# Single-residue changes in a minibinder against a BrnT family toxin

An arginine on the C-terminal helix of the target stands out in this site, because it offers a binder both a positive charge to pair with and a long aliphatic stem to lean against. The target is a BrnT family toxin from Acetobacteraceae, and the binder is a 73-residue minibinder. All structures and binding effects described here are computed, and none has been measured.

Target sequence: MIQPVPLRDYSVFTDEGLFSAYYIAYTIRMRYDWDDTKRAANIAKHGVDFTAAEDFEWDVALVIASHSATEPRLVGIAPIRRRLHVLVYSIETRIVRIISLRKANRREAKLYEAQT

Starting binder sequence: MTEEEARRFAELAAEVLEDVLREEGGEDVEVTPTVQEVPSGDPDKKRFLIELEITASPNPEDPNQYIFRLIIQ

The two are predicted to dock like this:
Amino acid sequence: MIQPVPLRDYSVFTDEGLFSAYYIAYTIRMRYDWDDTKRAANIAKHGVDFTAAEDFEWDVALVIASHSATEPRLVGIAPIRRRLHVLVYSIETRIVRIISLRKANRREAKLYEAQT
Amino acid sequence: MTEEEARRFAELAAEVLEDVLREEGGEDVEVTPTVQEVPSGDPDKKRFLIELEITASPNPEDPNQYIFRLIIQ
């Protein structure tokens, strides 16, 4: 079932030009991709499988950009099954490429709560 | 939101972003927050522009700096 929701835009600017990083919040399932080696490492390090991102609550996520001139990375903070998680990802052609996923620490939770 | 609250949010966001970027392998990561009050259409509400300037040095493959901008109210 696909139900569009309001778009939320974040922009990344550099001295040499404008990068725009966009987050589109939908009530639908996002399409995800990942490197299998990184998936295994994330489970070993954090105890979280990337498949948990299917339940990431994008419509209430706080998204901040990270750096890279060629592949901007984004940091999203949102609940997965009532527990705040931090998702590090990139977007390429409507695919969320997951880099890491873990439970949020206290500082990250405080940041999330300050904007809600 | 007050100016003090906006500055605290910006500082916390910068710290979080630094920690995340360093965890992902970033070297010499610095995130510098700035907060600037901007015009609001509502006299009862203040609006702030938060900029998070990201530098990572040395990075010869990606020398650009990035600024994340957020407007909060």

The arginine is target R107. In the starting model it forms salt bridges with binder E15 and D19 and lies against binder L12 and V16, all on the binder's first helix. That helix also covers target L111 and extends across the target's sheet at V75 and V88. Binder F68, on the third strand, meets target I64 and A65. Each mutant is compared with the parent, meaning the best design up to that point.

1. A13S ranks lower than the parent. Binder A13 sits in the first helix with its methyl group against target L111, and with serine there the complex can no longer be modelled with confidence. Serine adds a hydroxyl beside a nonpolar side chain and favors helices less than alanine does, either of which could contribute. Alanine is kept.

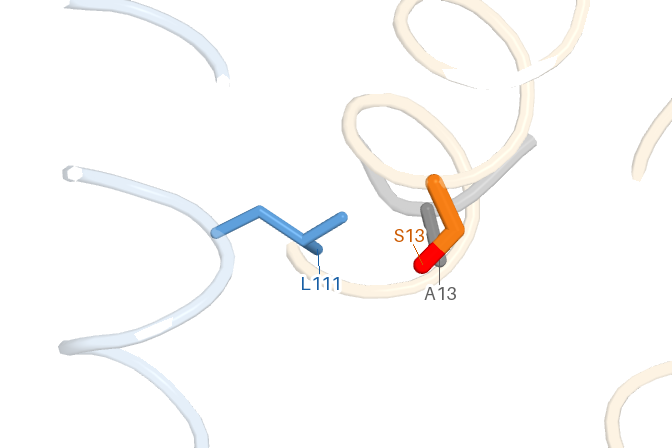
Binder change A13S beside target L111, with the old side chain in gray, the new one in orange and target residues in blue. Throughout, dashed lines are the polar contacts of just the one model drawn; the text follows the consensus of the predictions, so the two can differ.

2. V20T also ranks lower. Binder V20, two turns farther along the helix, rests on V75 in the target's sheet, and the mutant yields no reliable binding arrangement. Threonine has nearly the shape of valine but carries a hydroxyl in place of one methyl. The loss therefore suggests that this spot needs a nonpolar surface as well as a suitable shape.

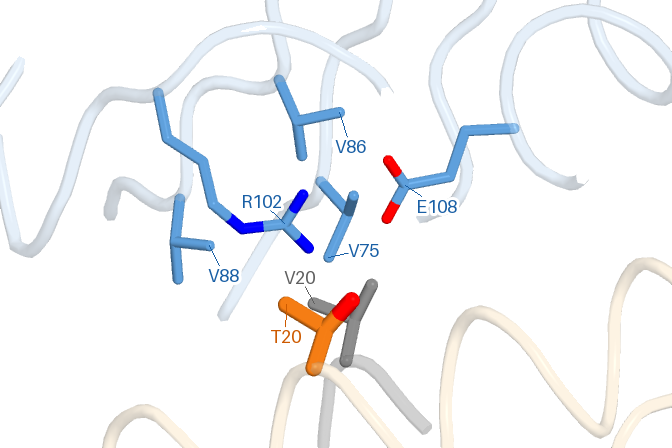
V20T on the binder, shown with target V75, V86, V88, R102 and E108.

3. With V16M, the design ranks below the parent. Binder V16 nestles among target R107, E108 and L111, whereas the methionine mutant has no well-defined placement. Methionine is still hydrophobic, but it is longer and more flexible. The compact valine probably fits this space more closely, and it stays.

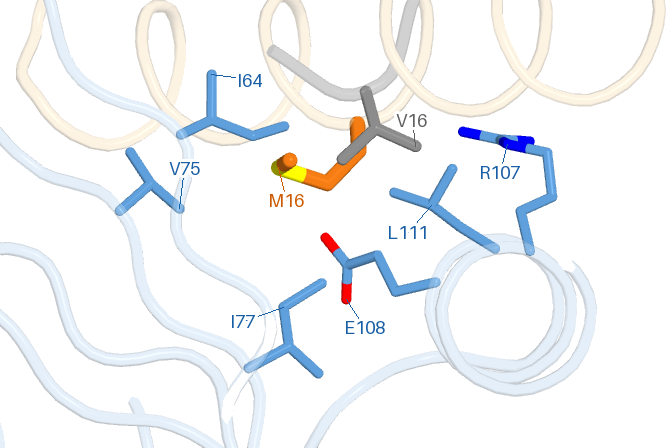
The V16M change among target I64, V75, I77, R107, E108 and L111.

4. E23Q ranks about level with the parent. Binder E23, late in the first helix, lies against target R102 and forms a salt bridge with it. Glutamine stays against R102 and makes a hydrogen bond instead. The binder shifts, so that its F68 gains target S66 and its Y66 leaves target H67. A neutral polar contact appears to serve about as well as the charge pair, and the change is not adopted.

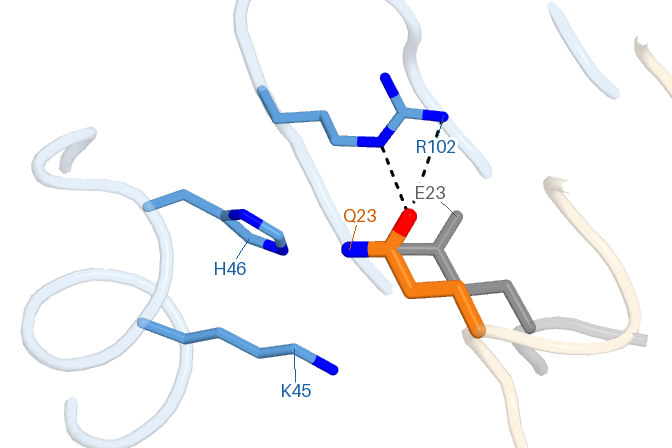
Binder position 23 in E23Q, with target K45, H46 and R102.

5. E24Q ranks higher than the parent. Binder E24 touches target V88 and hydrogen-bonds to target S100, and glutamine does the same from a shifted binding position. These contacts do not explain the gain. One possibility is that a neutral amide is easier than a carboxylate to shield from water next to a valine. The E24Q mutant becomes the parent.

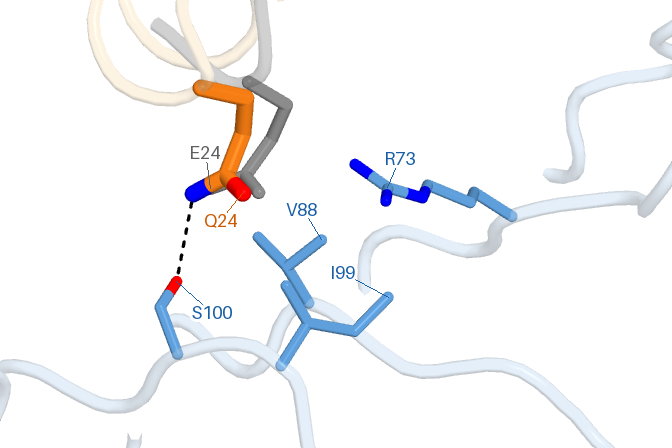
E24Q shown against target R73, V88, I99 and S100.

6. Y66W leaves the ranking essentially unchanged. Binder Y66, in the loop before the third strand, lies along target H67 and S68. After a shift of the binder, the tryptophan only grazes H67. Since that contact can dwindle at no evident cost, it probably contributes little, and the parent retains tyrosine.

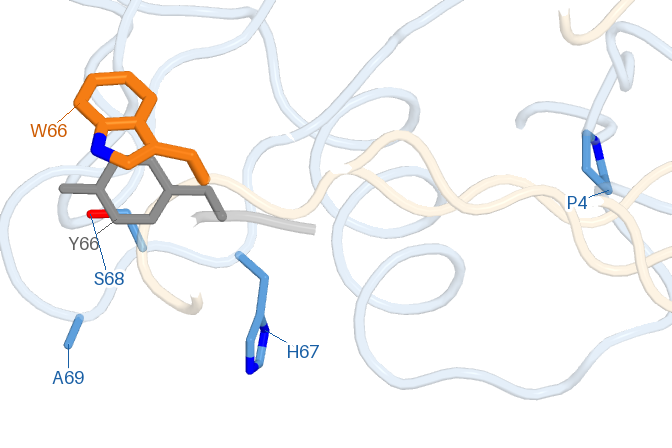
The binder's Y66W change near target P4, H67, S68 and A69.

7. V16W ranks far lower than the parent. The valine's contacts with target R107, E108 and L111 give way to a model in which the binder's location is uncertain. A rigid indole is much larger than valine and would likely hold the binder helix away from the target helix. Together with V16M, this points to limited room at position 16.

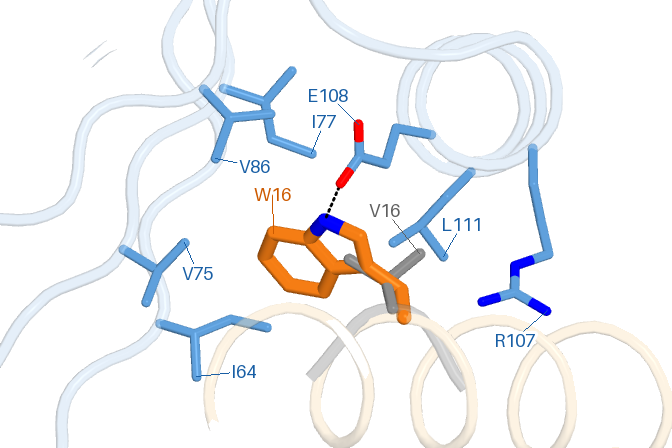
V16W, with target I64, V75, I77, V86, R107, E108 and L111 drawn around it.

8. For I71L, the ranking is about the same as the parent's. Binder I71, on the third strand, touches target F13 in the parent model. The binder moves in the mutant, and leucine finds no consistent partner on the target. The contact with F13 thus seems dispensable, and the change is not carried forward.

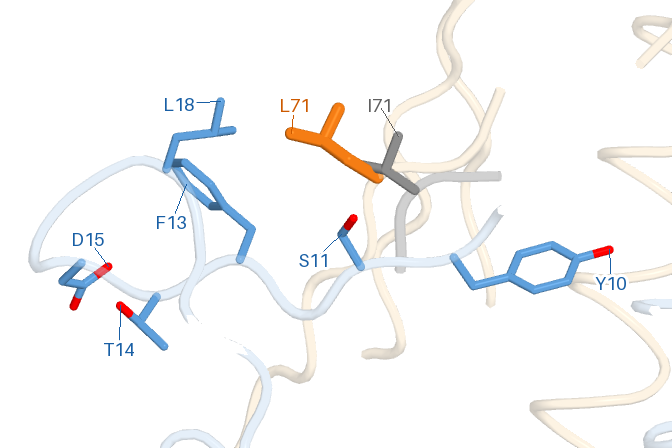
I71L on the binder, alongside target Y10, S11, F13, T14, D15 and L18.

9. D19E ranks neither higher nor lower to any clear degree. Binder D19 forms a salt bridge with target R107. In the shifted mutant complex, the longer glutamate instead hydrogen-bonds to target N105 and comes close to the like charge of target E108. The new bond may offset the lost bridge and the repulsion, or these polar contacts may all be modest. Aspartate remains.

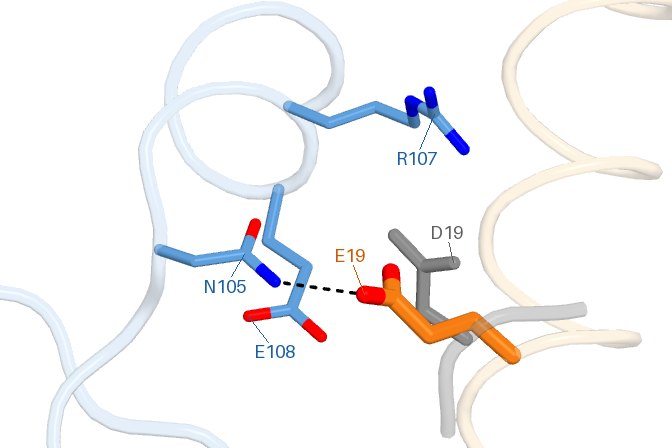
The D19E change next to target N105, R107 and E108.

10. L12E ranks lower than the parent. Binder L12 lies against target R107, K110 and L111, and its replacement leaves no dependable model of the complex. A glutamate might look well suited to a neighboring arginine and lysine. However, both have long hydrocarbon stems, and the result suggests that leucine is useful because it covers those stems together with L111.

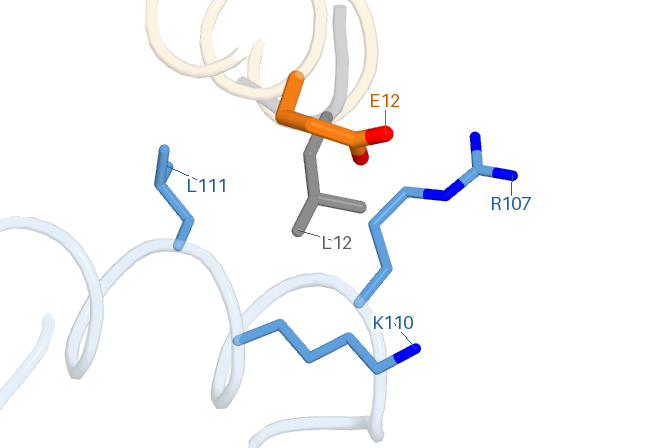
Binder L12E facing target R107, K110 and L111.

11. The L17R mutant ranks below the parent. Binder L17, in the first helix, touched target I64 in the starting design but only brushes target V75 in the present parent. With arginine, the binding arrangement becomes uncertain. So light a contact hardly explains the loss. A positive charge may be unwelcome near this nonpolar patch and target R73, or leucine may support the binder's own fold.

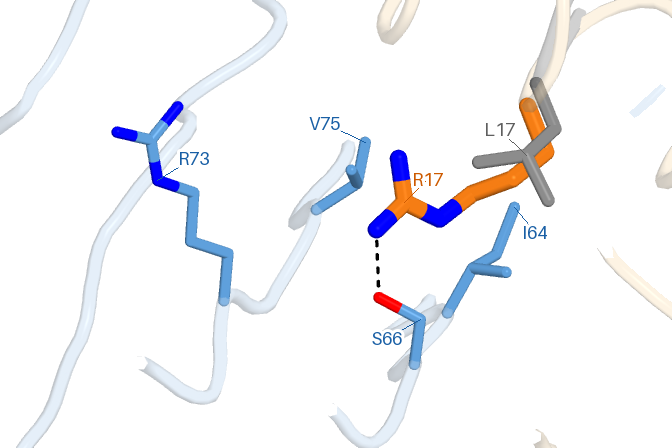
L17R shown with target I64, S66, R73 and V75.

12. V20Q ranks far lower. Binder V20 provides a short nonpolar contact with target V75, and the glutamine mutant cannot be placed reliably. Glutamine is both longer and more polar, so it would probably crowd the contact while bringing an amide against a hydrophobic surface. The drop exceeds that for threonine, which at least preserves the shape.

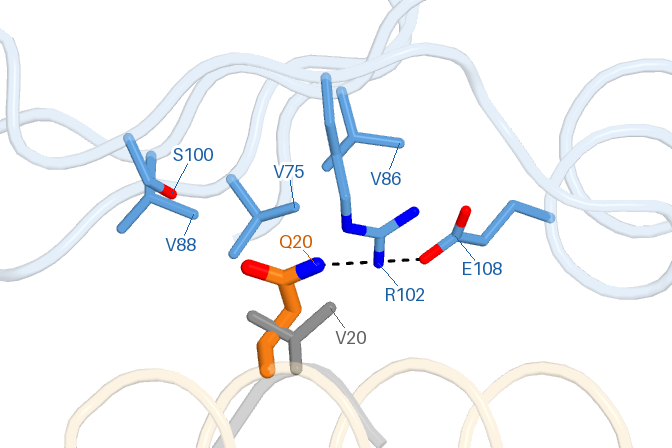
The V20Q change over target V75, V86, V88, S100, R102 and E108.

13. V20W likewise ranks far below the parent. Again, the contact between binder V20 and target V75 is replaced by an ill-defined complex. Tryptophan offers ample nonpolar surface, so hydrophobicity alone is apparently insufficient. Its bulk probably keeps the helix from settling onto the sheet.

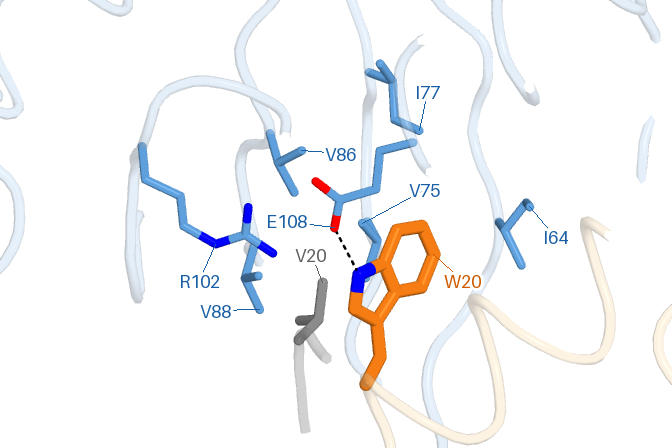
Binder V20W amid target I64, V75, I77, V86, V88, R102 and E108.

14. A13Y ranks lower than the parent. Where binder A13 touched target L111, tyrosine reaches target I64 and hydrogen-bonds to the backbone of target A65. The binder shifts, bringing its F9 to target Y10, its L17 to target S66 and its D19 into a hydrogen bond with target N105. Meanwhile, binder F9 loses target A114 and Q115, and binder L12 loses target R107. The new contacts seem not to repay the weakened grip on the target helix. Taken with A13S, this favors a side chain that is both small and nonpolar.

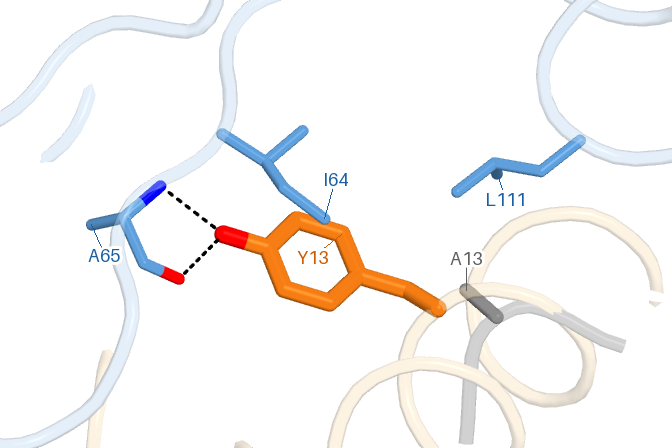
A13Y shown beside target I64, A65 and L111.

15. With V20S, the design ranks far lower. Binder V20 covers target V75, and no trustworthy arrangement emerges with serine. Serine adds a hydroxyl as threonine does but also gives up a methyl group, which may account for its larger penalty. The variants at this position are consistent with a need for both valine's size and its nonpolar character.

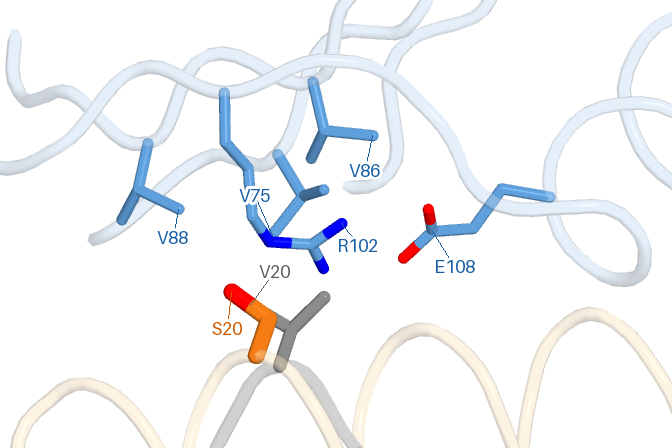
The V20S change with target V75, V86, V88, R102 and E108.

16. V16D ranks much lower than the parent. Binder V16 is enclosed by target R107, E108 and L111, and the aspartate mutant has no convincing placement. Aspartate is close to valine in size and could in principle pair with R107, but it would also put a negative charge beside E108 and L111. Being small is apparently not enough here.

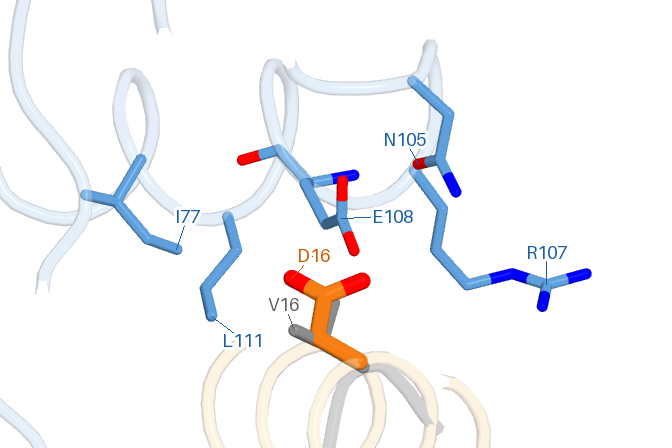
V16D laid onto the parent's binding arrangement, with target I77, N105, R107, E108 and L111.

17. F68W ranks far higher than the parent. Binder F68, on the third strand, touches target I64 and A65. Tryptophan keeps those contacts and extends to target S66, R73, L74 and V75, so the larger ring system appears to fill space that phenylalanine left open on the sheet. The binder also shifts. Its E23 leaves target R102 for a salt bridge with target K45 and a hydrogen bond to target H46, while its D19 approaches the like charge of target E108. The broader packing is the likeliest source of the gain, though the rearrangement may contribute. The new parent is E24Q/F68W.

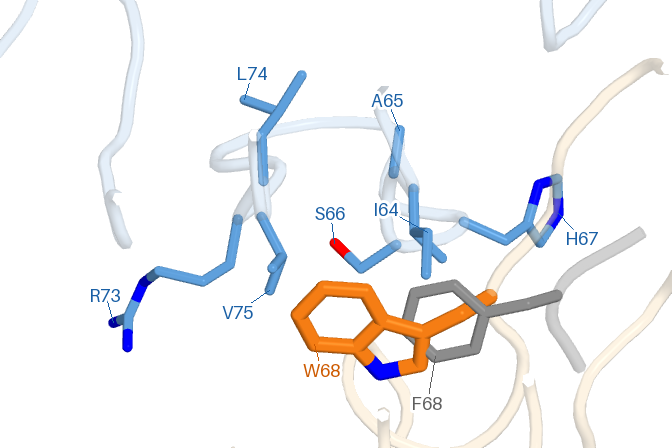
Binder F68W against target I64, A65, S66, H67, R73, L74 and V75.

18. V16Y ranks far lower than this parent. Binder V16 still sits among target R107, E108 and L111, and tyrosine leaves the complex poorly defined, as tryptophan did. Even with W68 present, an aromatic ring seems too bulky for this space. Longer, larger and charged replacements have all ranked below the compact, nonpolar valine.

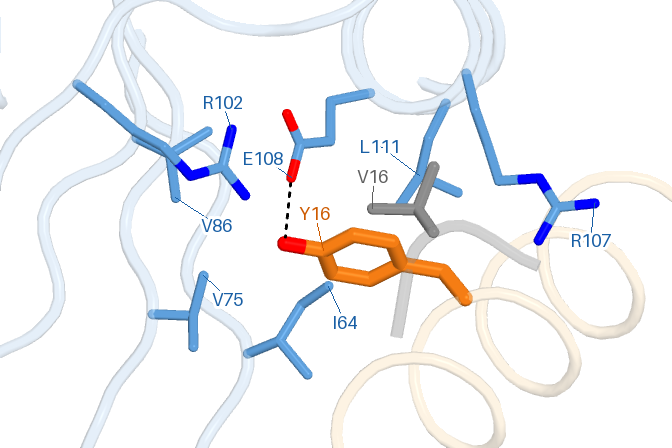
The V16Y change surrounded by target I64, V75, V86, R102, R107, E108 and L111.

19. I72W ranks far below the parent. Binder I72, near the end of the third strand, has no lasting contact with the target, whereas tryptophan reaches target Q115. Binder E23 returns to its contact and salt bridge with target R102 and loses the bridge to target K45. These differences do not readily explain so large a drop. The bulky ring may disturb the binder's own packing, and isoleucine is retained.

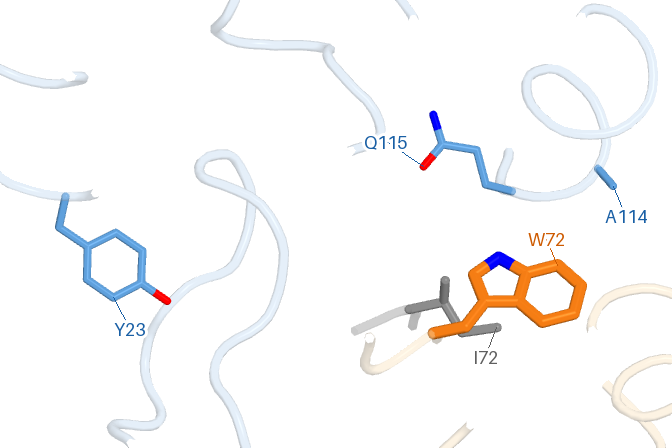
I72W on the binder, near target Y23, A114 and Q115.

The best design overall is E24Q/F68W, which ranks far higher than the starting design and has a confidently predicted interface.

Final binder sequence: MTEEEARRFAELAAEVLEDVLREQGGEDVEVTPTVQEVPSGDPDKKRFLIELEITASPNPEDPNQYIWRLIIQ

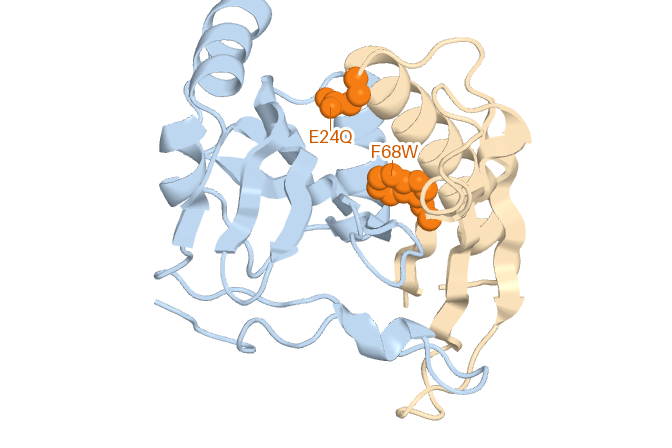
The whole final complex, with the target in pale blue, the binder in pale orange and the side chains that differ from the start as orange spheres.

The predictions favor a binder that lays a closely fitted, nonpolar helix face against this target. Binder F9, L12, A13 and V16 gather around target L111, and binder V20 continues that face onto target V75. Leucine is preferred to glutamate at position 12, alanine to serine or tyrosine at 13, and leucine to arginine at 17. Positions 16 and 20 appear especially demanding, with valine ranking above every replacement tried.

On the target's sheet, the models favor a large aromatic side chain at binder position 68, where tryptophan spans the surface from target I64 to V75. In the final model, the same binder strand makes backbone hydrogen bonds from I67 to target H67 and from R69 to target A65, while binder L70 covers target L62 and I64. At binder position 24, beside target V88 and S100, neutral glutamine is favored over glutamate.

The surrounding contacts look more forgiving. Binder E15 and D19 pair with target R107 in the final model, and binder E23 with target K45, but the conservative changes tried at 19, 23, 66 and 71 make little difference. The predictions argue against polar or charged groups on the nonpolar helix face, and against added bulk at binder positions 13, 16, 20 and 72, even where it creates a new contact.